# Fitting a minibinder to a Jannaschia esterase

This site poses a problem of mixed chemistry. Exposed hydrophobic side chains sit among arginines, aspartates and open loop backbone, so a binder must cover the greasy patches without stranding the polar groups beside them. The target is an SGNH hydrolase-type esterase domain-containing protein from Jannaschia, possibly just one domain of it, and the minibinder has 94 residues. All structures here are models, and all effects on binding are predicted by scoring them, not measured.

Target sequence: MRLLVILLALAACSASGPAREDGMLAIGDSILAWNGDNGIPDVAAARLGLPLRDATVSGARLIEDRPSRTAIGLDIQRQWEANAGRWAWVILDGGGNDLRPVCREDAAIPARDQLIGPDLTGVIPDLIARIRDTGSRAVFVGYYDGAEASPTGFTPCQPHFTVMNERLSRLAARDPGLIFLDAGNVIDPARTDLYDRDLTHPSPEGSRLIGEALAARIAGQ

Starting binder: SDEEIIQRVREILREFNRHASELNRLSARERLRRYREILREHLDPESDAYRRASRAVRRVANSNNPAAVFFAFLQLISALDGDDDDDDDLDDFL

Here is the predicted structure of the unmutated complex.
Amino acid sequence: MRLLVILLALAACSASGPAREDGMLAIGDSILAWNGDNGIPDVAAARLGLPLRDATVSGARLIEDRPSRTAIGLDIQRQWEANAGRWAWVILDGGGNDLRPVCREDAAIPARDQLIGPDLTGVIPDLIARIRDTGSRAVFVGYYDGAEASPTGFTPCQPHFTVMNERLSRLAARDPGLIFLDAGNVIDPARTDLYDRDLTHPSPEGSRLIGEALAARIAGQ
Amino acid sequence: SDEEIIQRVREILREFNRHASELNRLSARERLRRYREILREHLDPESDAYRRASRAVRRVANSNNPAAVFFAFLQLISALDGDDDDDDDLDDFL
Repeated sequence: MRLLVILLALAACSASGPAREDGMLAIGDSILAWNGDNGIPDVAAARLGLPLRDATVSGARLIEDRPSRTAIGLDIQRQWEANAGRWAWVILDGGGNDLRPVCREDAAIPARDQLIGPDLTGVIPDLIARIRDTGSRAVFVGYYDGAEASPTGFTPCQPHFTVMNERLSRLAARDPGLIFLDAGNVIDPARTDLYDRDLTHPSPEGSRLIGEALAARIAGQ
Repeated sequence: SDEEIIQRVREILREFNRHASELNRLSARERLRRYREILREHLDPESDAYRRASRAVRRVANSNNPAAVFFAFLQLISALDGDDDDDDDLDDFL
């Protein structure tokens, strides 16, 4: 009795964060995290009737090797590793925070190509392959353009996001377990009401529209 | 201790992440008040840890970058890593 209770307590402490084969995991940055319990992944999970674990963190990067930043969840690859296993669906985004420091510069091109290159190799395809190797299906949510009403700090990044979205579309065409959701087909830049006051992040209605499109893509499988 | 600080920072940052959009919509004054309200839920207001965290959030309360509070807290723990001259800065983020 006492030894079994001790072993169960040790197993409970060591078993934190196992994957759920009937559930959804969200990893990524603030686009997915925004609007709290009414974010893009929350809307999708509610529509599908699936449990959700949301591991997204505002400001997170795909390439982060500083231990203090990794330790607090600002590393999207670590978000995956901390939740690795077989999921029904893994919803992910990322790369915008990686590119933002260089989007006005020629250095943006090699930085973008390191994330997903013209040959469909790089950090994003490698991460997706690791997710898929567990038997999980995946949806990558591409970045949409900021509101046309005013430039944002990400306006210079938009041509690079367009290139990444094209490459993600081709990557998904090769893998029946990967969906690419082009959120630019959902969020019309002329519809300022779909954006938060920063004209970058989605309003609650913007998150609802993307989340519903995400659920429809998953349900069509 | 350093390990204790890291554990508290993780708890606090999870709350900030859950409320990131709400915090982003507030004025700087209301944002600072909300930051400190969250800090009091996790730290003794008379502690040195609270005073350090409270100063850290005040330094970034004017920032429109919701990740700024995360970076302010990295200064509390980055001395443990020796890696803190990152100027990914506080203007915009995803």

The binder's first helix runs past target Ile72, Val57 and Trp34, its fourth helix meets target Ser68 and Arg69, and its acidic tail ends near target Ser30 and Asn97. Each design is built on and compared with the best so far, the working design.

## A20S+S21Q+D88Y

With A20S+S21Q+D88Y, the design scores far below the start. Binder Ala20 and Ser21 originally lie against target Trp34, with Ser21 hydrogen-bonding to the target's Asn35 backbone, while tail residue Asp88 has no steady partner. The variant cannot be placed reliably, so crowding beside the tryptophan is only a guess.

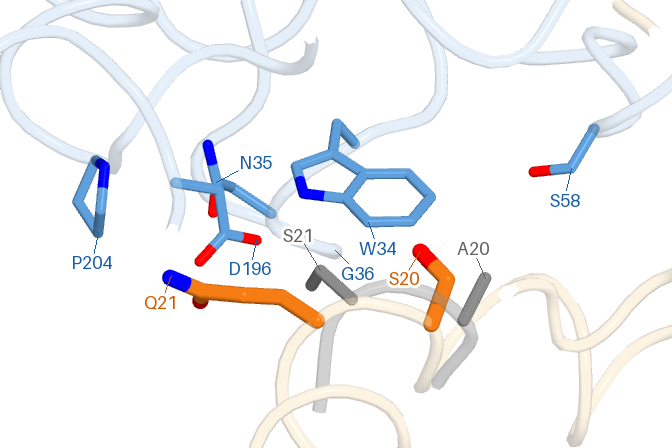
S21Q and A20S overlaid on the earlier pose near target Trp34 and Asn35, with old side chains gray, new ones orange and target residues blue. Dashes in these pictures mark polar contacts in a single prediction; the text goes by what most predictions agree on, which may be fewer bonds.

## I5T+S21A

I5T+S21A scores about level with the start and is not kept. Binder position 5 stays out of the interface. The pose shifts, and binder Ala21 meets target Pro204 instead of Trp34 and Asn35. Binder Ile6 gains target Ala71 and Ile72, perhaps offsetting the salt bridge lost between binder Arg25 and target Asp196.

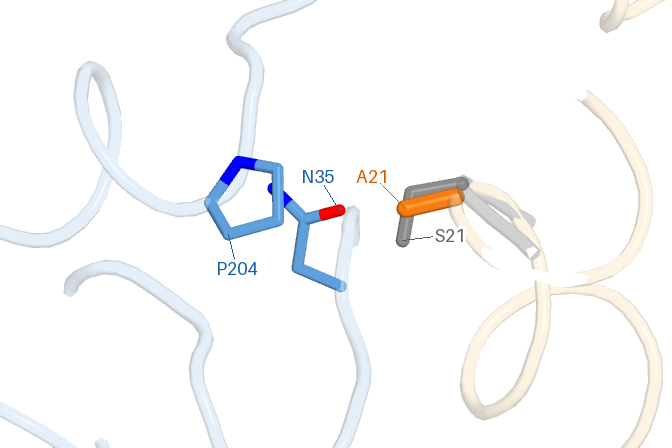
S21A with target Asn35 and Pro204, the old binder overlaid on the new pose.

## R18Y+R25I

Replacing two first-helix arginines, R18Y+R25I, leaves predicted binding essentially unchanged, and the start stays. The binder shifts, its Tyr18 rests on target Gly36 and Asp37, and its Ile25 only grazes target Arg197. The former salt bridges to target Asp37 and Asp196 appear dispensable, perhaps because water competes well for exposed charges.

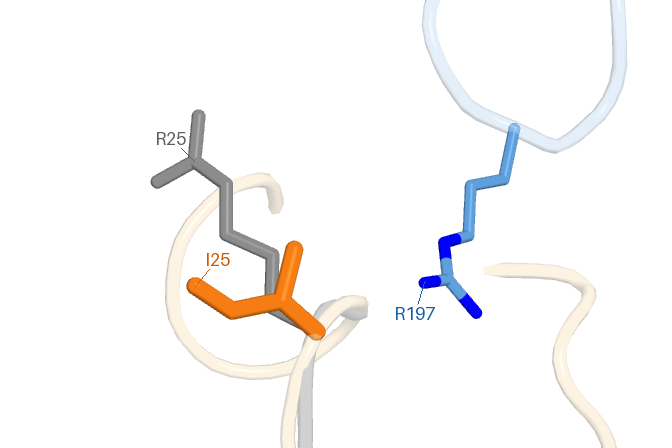
R25I beside target Arg197, the old binder overlaid on the new pose.

## L13Y+R14L+P66V

L13Y+R14L+P66V is predicted to bind better and becomes the working design. Binder Leu13 reached only target Ile72; tyrosine spans target Val57, Ile72 and Leu74 and hydrogen-bonds to the Ser58 backbone. Binder Leu14 adds cover over target Val57 where arginine had no steady contact, and binder Val66 touches target Trp34 as proline did.

Although binder Phe70 leaves this hydrophobic patch, a ring that covers it while satisfying a backbone group plausibly helps. The replacements share the credit.

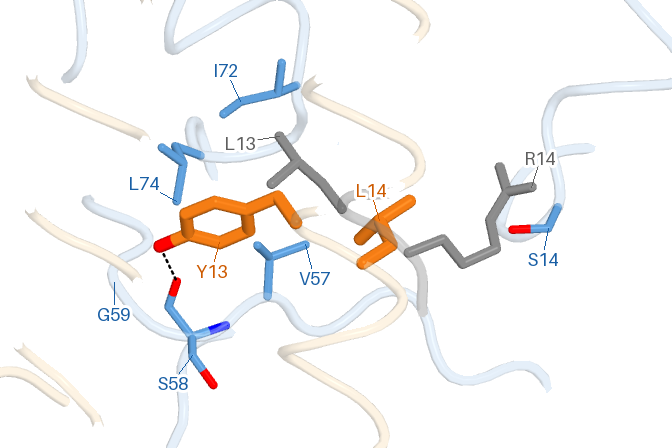
L13Y and R14L with target Val57, Ser58, Ile72 and Leu74.

## L26G+D89E+F93Y

The design carrying L26G+D89E+F93Y falls far below the working design. In the binder's tail, Phe93 contacted target Trp34, Ser58, Gly59 and His201, but tyrosine keeps only Gly59. Binder Glu89 gains a salt bridge to target Arg61, and position 26 still just brushes target Arg197. The added hydroxyl at 93 may fit poorly, or the glycine may loosen the binder.

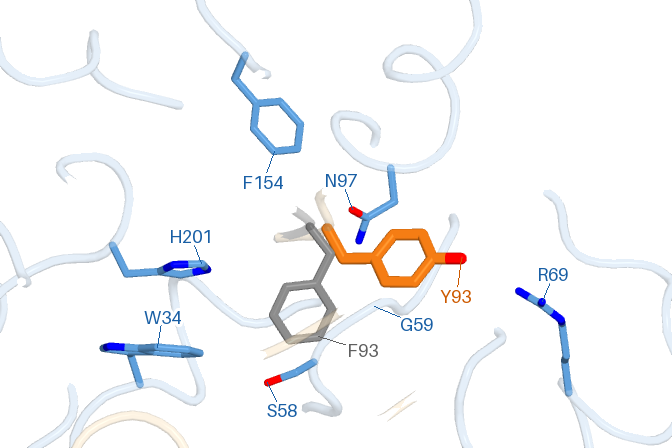
F93Y among target Trp34, Ser58, Gly59 and His201.

## A67F+D85S

A67F+D85S scores above the working design and is carried forward. Binder Ala67, in the fourth helix, had no steady contact, whereas phenylalanine reaches target Trp34 and His201 as binder Val66 and Phe93 withdraw from the tryptophan. Binder Ser85 gives up a marginal contact with target Arg66. Aromatic packing from a firm helix is the likelier benefit, though it is not tested alone.

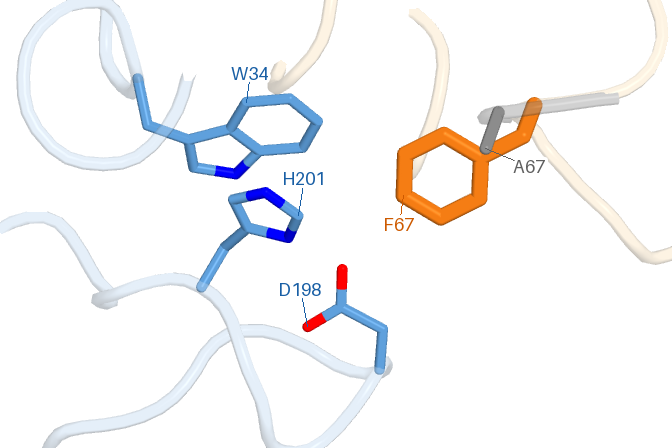
A67F near target Trp34, Asp198 and His201.

## I6K+R10L+F93Y

Predicted binding is much worse with I6K+R10L+F93Y. Binder Lys6 loses isoleucine's light contacts with target Ala71 and Ile72, while binder Leu10 meets Ile72 as arginine did. Binder Tyr93 keeps target Gly59 and His201 but loses Ser58, and binder Tyr13 slips off target Val57. Tyrosine at 93 is again suspect, but again has company.

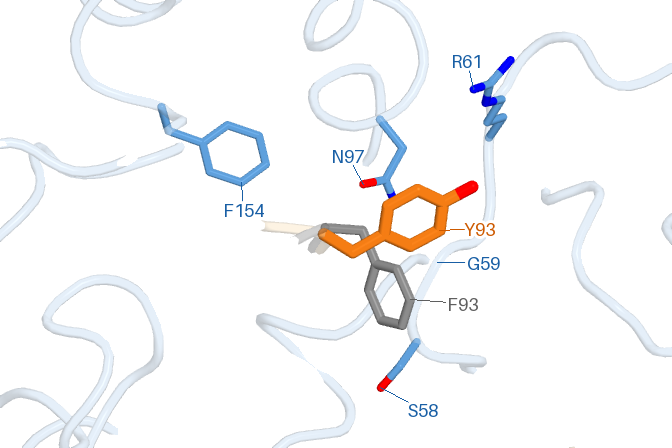
F93Y near target Ser58, Gly59 and Asn97.

## R10M+L74F+D88W

R10M+L74F+D88W also scores far lower. Binder Met10 keeps target Ile72 and adds Ala9. Binder position 74 moves from target Arg69 to target Ile72 and Leu74, and the previously unengaged position 88, now tryptophan, lies on target Arg69 and Leu74. Binder Ile77 loses target Arg69 and Ile72, so the new rings may displace packing that already fitted.

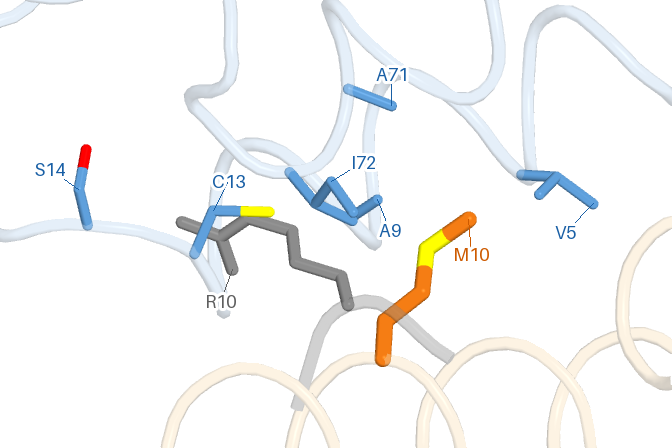
R10M near target Ala9, Ala71 and Ile72.

## I77Y+L90S

The pair I77Y+L90S is predicted to bind far worse. Binder Ile77 sat against target Ser68, Arg69 and Ile72, and binder Leu90 against target Arg100 and Pro101; neither replacement holds a steady contact. Tyrosine may be too large for its niche, and serine too small and polar to cover a proline and an arginine's aliphatic stem.

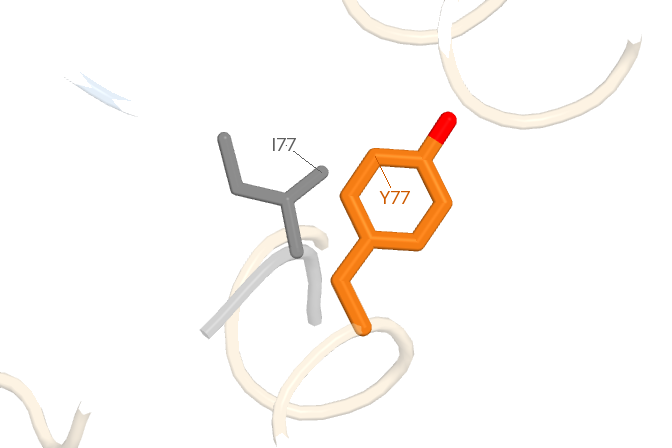
I77Y with the old binder overlaid on the new pose, and no target residue close enough to draw.

## F67N+L74Y+D81K

With F67N+L74Y+D81K, the score drops steeply. Binder Asn67 scarcely reaches target Trp34 and loses His201, while binder Tyr74 stays on target Arg69. Binder Asp81 hydrogen-bonded to both side chain and backbone of target Ser68; lysine merely rests on Pro67 and Ala71. Losing the ring and the acceptor could each be costly.

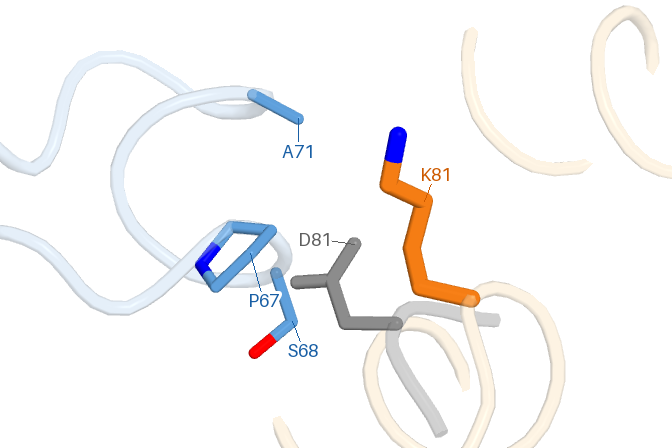
D81K near target Pro67, Ser68 and Ala71, the old binder overlaid on the new pose.

## R10L+L74I+D81R

R10L+L74I+D81R lands far below the working design. Binder Leu10 and Ile74 keep target Ile72 and Arg69, respectively, but binder Arg81 forfeits the hydrogen bonds to target Ser68, and binder Ile77 loses Ser68 and Arg69. A cation at 81 may be unwelcome near target Arg66 and Arg69, although position 74 changes alongside it both times.

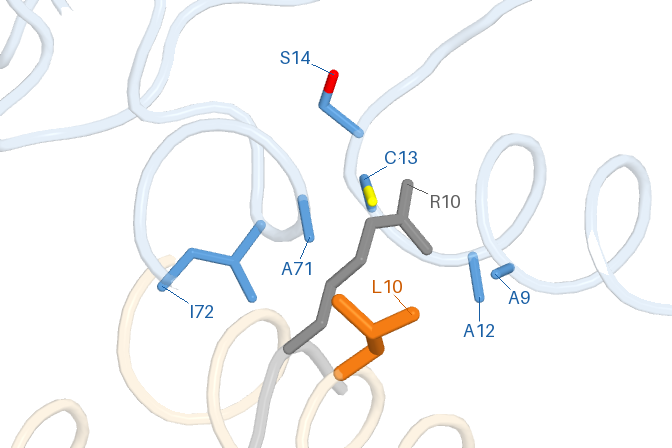
R10L near target Ala71 and Ile72.

## N24G+D88N

N24G+D88N makes no appreciable difference to the score and is left behind. Binder Asn24 hydrogen-bonded to target Asp196, whereas glycine bonds through its backbone to target Arg197. Binder position 88 remains unengaged. Neither original side chain seems essential.

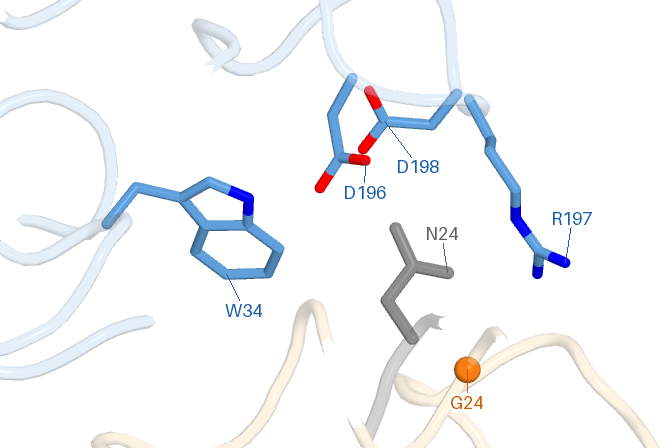
N24G near target Asp196, Arg197 and Asp198.

## D87E+F93M+L94A

The tail replacements D87E+F93M+L94A are predicted to weaken binding greatly. Binder Leu94 nestled among target Asp29, Ile31, Gly96, Tyr143 and Phe154, its backbone hydrogen-bonded to Ser30, Gly59 and Asn97. Alanine retains none of this, suggesting that the side chain seats the backbone. However, binder Glu87 also loses aspartate's salt bridges to target Arg61 and Arg66, and Met93 makes only glancing contacts.

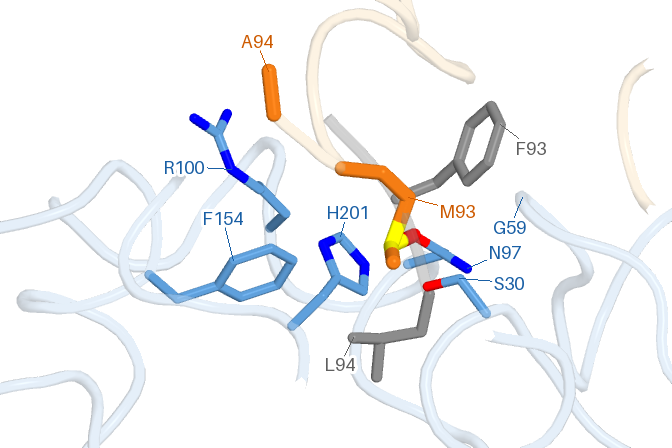
L94A and F93M near target Ser30, Gly59, Asn97 and Phe154, the old binder overlaid on the new pose.

## S21A+N24Q+F93L

S21A+N24Q+F93L scores higher and becomes the working design. Binder Ala21 keeps target Trp34 and adds Asn35. The longer binder Gln24 lies on Trp34 and hydrogen-bonds to target Asp198 instead of Asp196. Binder Leu93 leaves target Ser58, Gly59 and His201 for Asn97, while binder Phe67 and Phe70 take up Ser58.

Fuller enclosure of the tryptophan, or room freed by the smaller leucine, could explain the gain. S21A brought no benefit in its earlier pairing.

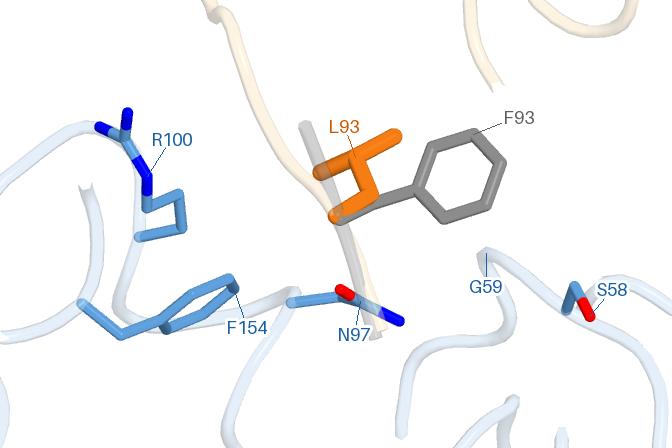
F93L near target Ser58, Gly59 and Asn97.

## I6L+I77A

I6L+I77A is predicted to bind worse. Binder Leu6 preserves the contact with target Ser68, but Ala77 trades packing against target Ser68, Arg69 and Ile72 for a backbone hydrogen bond to Ser68. Together with the tyrosine result, this suggests that position 77 prefers a medium-sized aliphatic side chain.

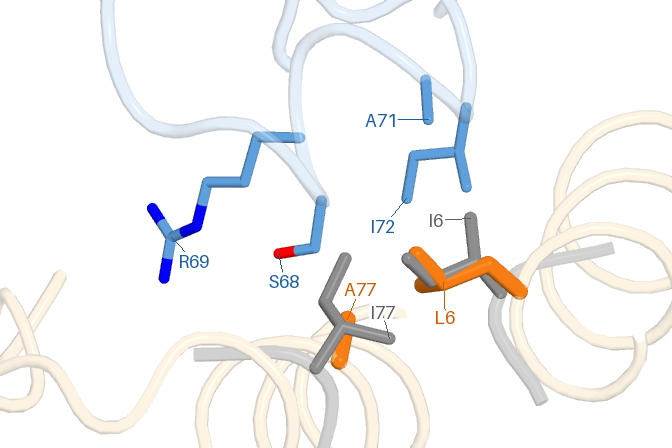
I77A and I6L with target Ser68, Arg69 and Ile72.

## A21N+R25E+D92L

A21N+R25E+D92L scores far below the working design. Binder Asn21 hydrogen-bonds to target Asn35 but leaves Trp34, and binder Glu25 loses arginine's bond to Asn35. Binder Leu92 keeps target Phe154 and adds Asp198 and Thr200, but sacrifices a hydrogen bond to the Gly153 backbone. Binder Gln24 also loses target Asp198. Bulk at 21, or an acid near the target's aspartates, may be responsible.

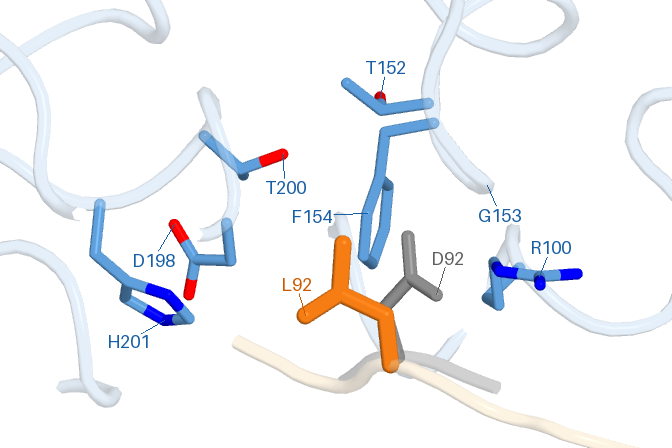
D92L near target Gly153, Phe154, Asp198 and Thr200.

## What this target wants from a binder

The best design carries L13Y+R14L+S21A+N24Q+P66V+A67F+D85S+F93L. It is predicted to bind far better than the start, with a confidently modelled interface.

Final binder: SDEEIIQRVREIYLEFNRHAAELQRLSARERLRRYREILREHLDPESDAYRRASRAVRRVANSNNVFAVFFAFLQLISALDGDDSDDDDLDDLL

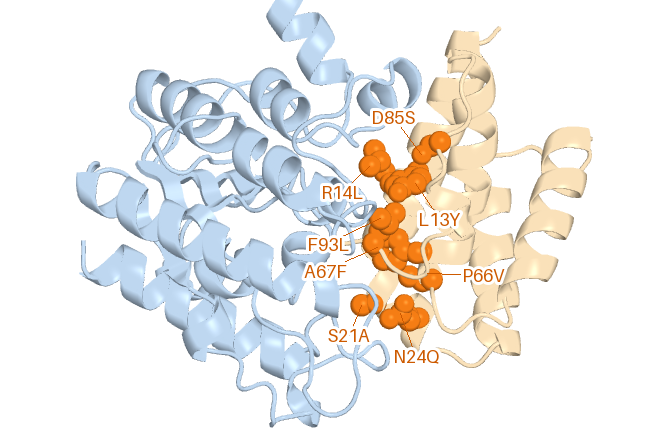
The final complex, with the target pale blue, the binder pale orange and side chains that differ from the start as orange spheres.

Because replacements come in groups, individual preferences are inferences. The predictions favor covering target Val57, Ile72 and Leu74 with binder Tyr13, which also bonds to backbone, supported by an aliphatic residue at 14. Around target Trp34, they favor small residues at binder positions 20 and 21, glutamine at 24 and an aromatic ring at 67.

Along target Ser68 and Arg69, they favor binder Leu74, Ile77 and the hydrogen-bond acceptor Asp81. In the binder's tail, they favor Asp87 facing the target's arginines, Asp92 bonded to target backbone, and leucines at 90, 93 and 94, the last filling the pocket by target Tyr143 and Phe154.

The computed results argue against larger polar residues at binder position 21, cations at 81, tyrosine at 93, and trimming 77, 90 or 94. Every design replacing binder Arg10 or Leu74 also scores far lower, though their own contacts do not explain why. The first helix's salt bridges appear more negotiable than the close packing.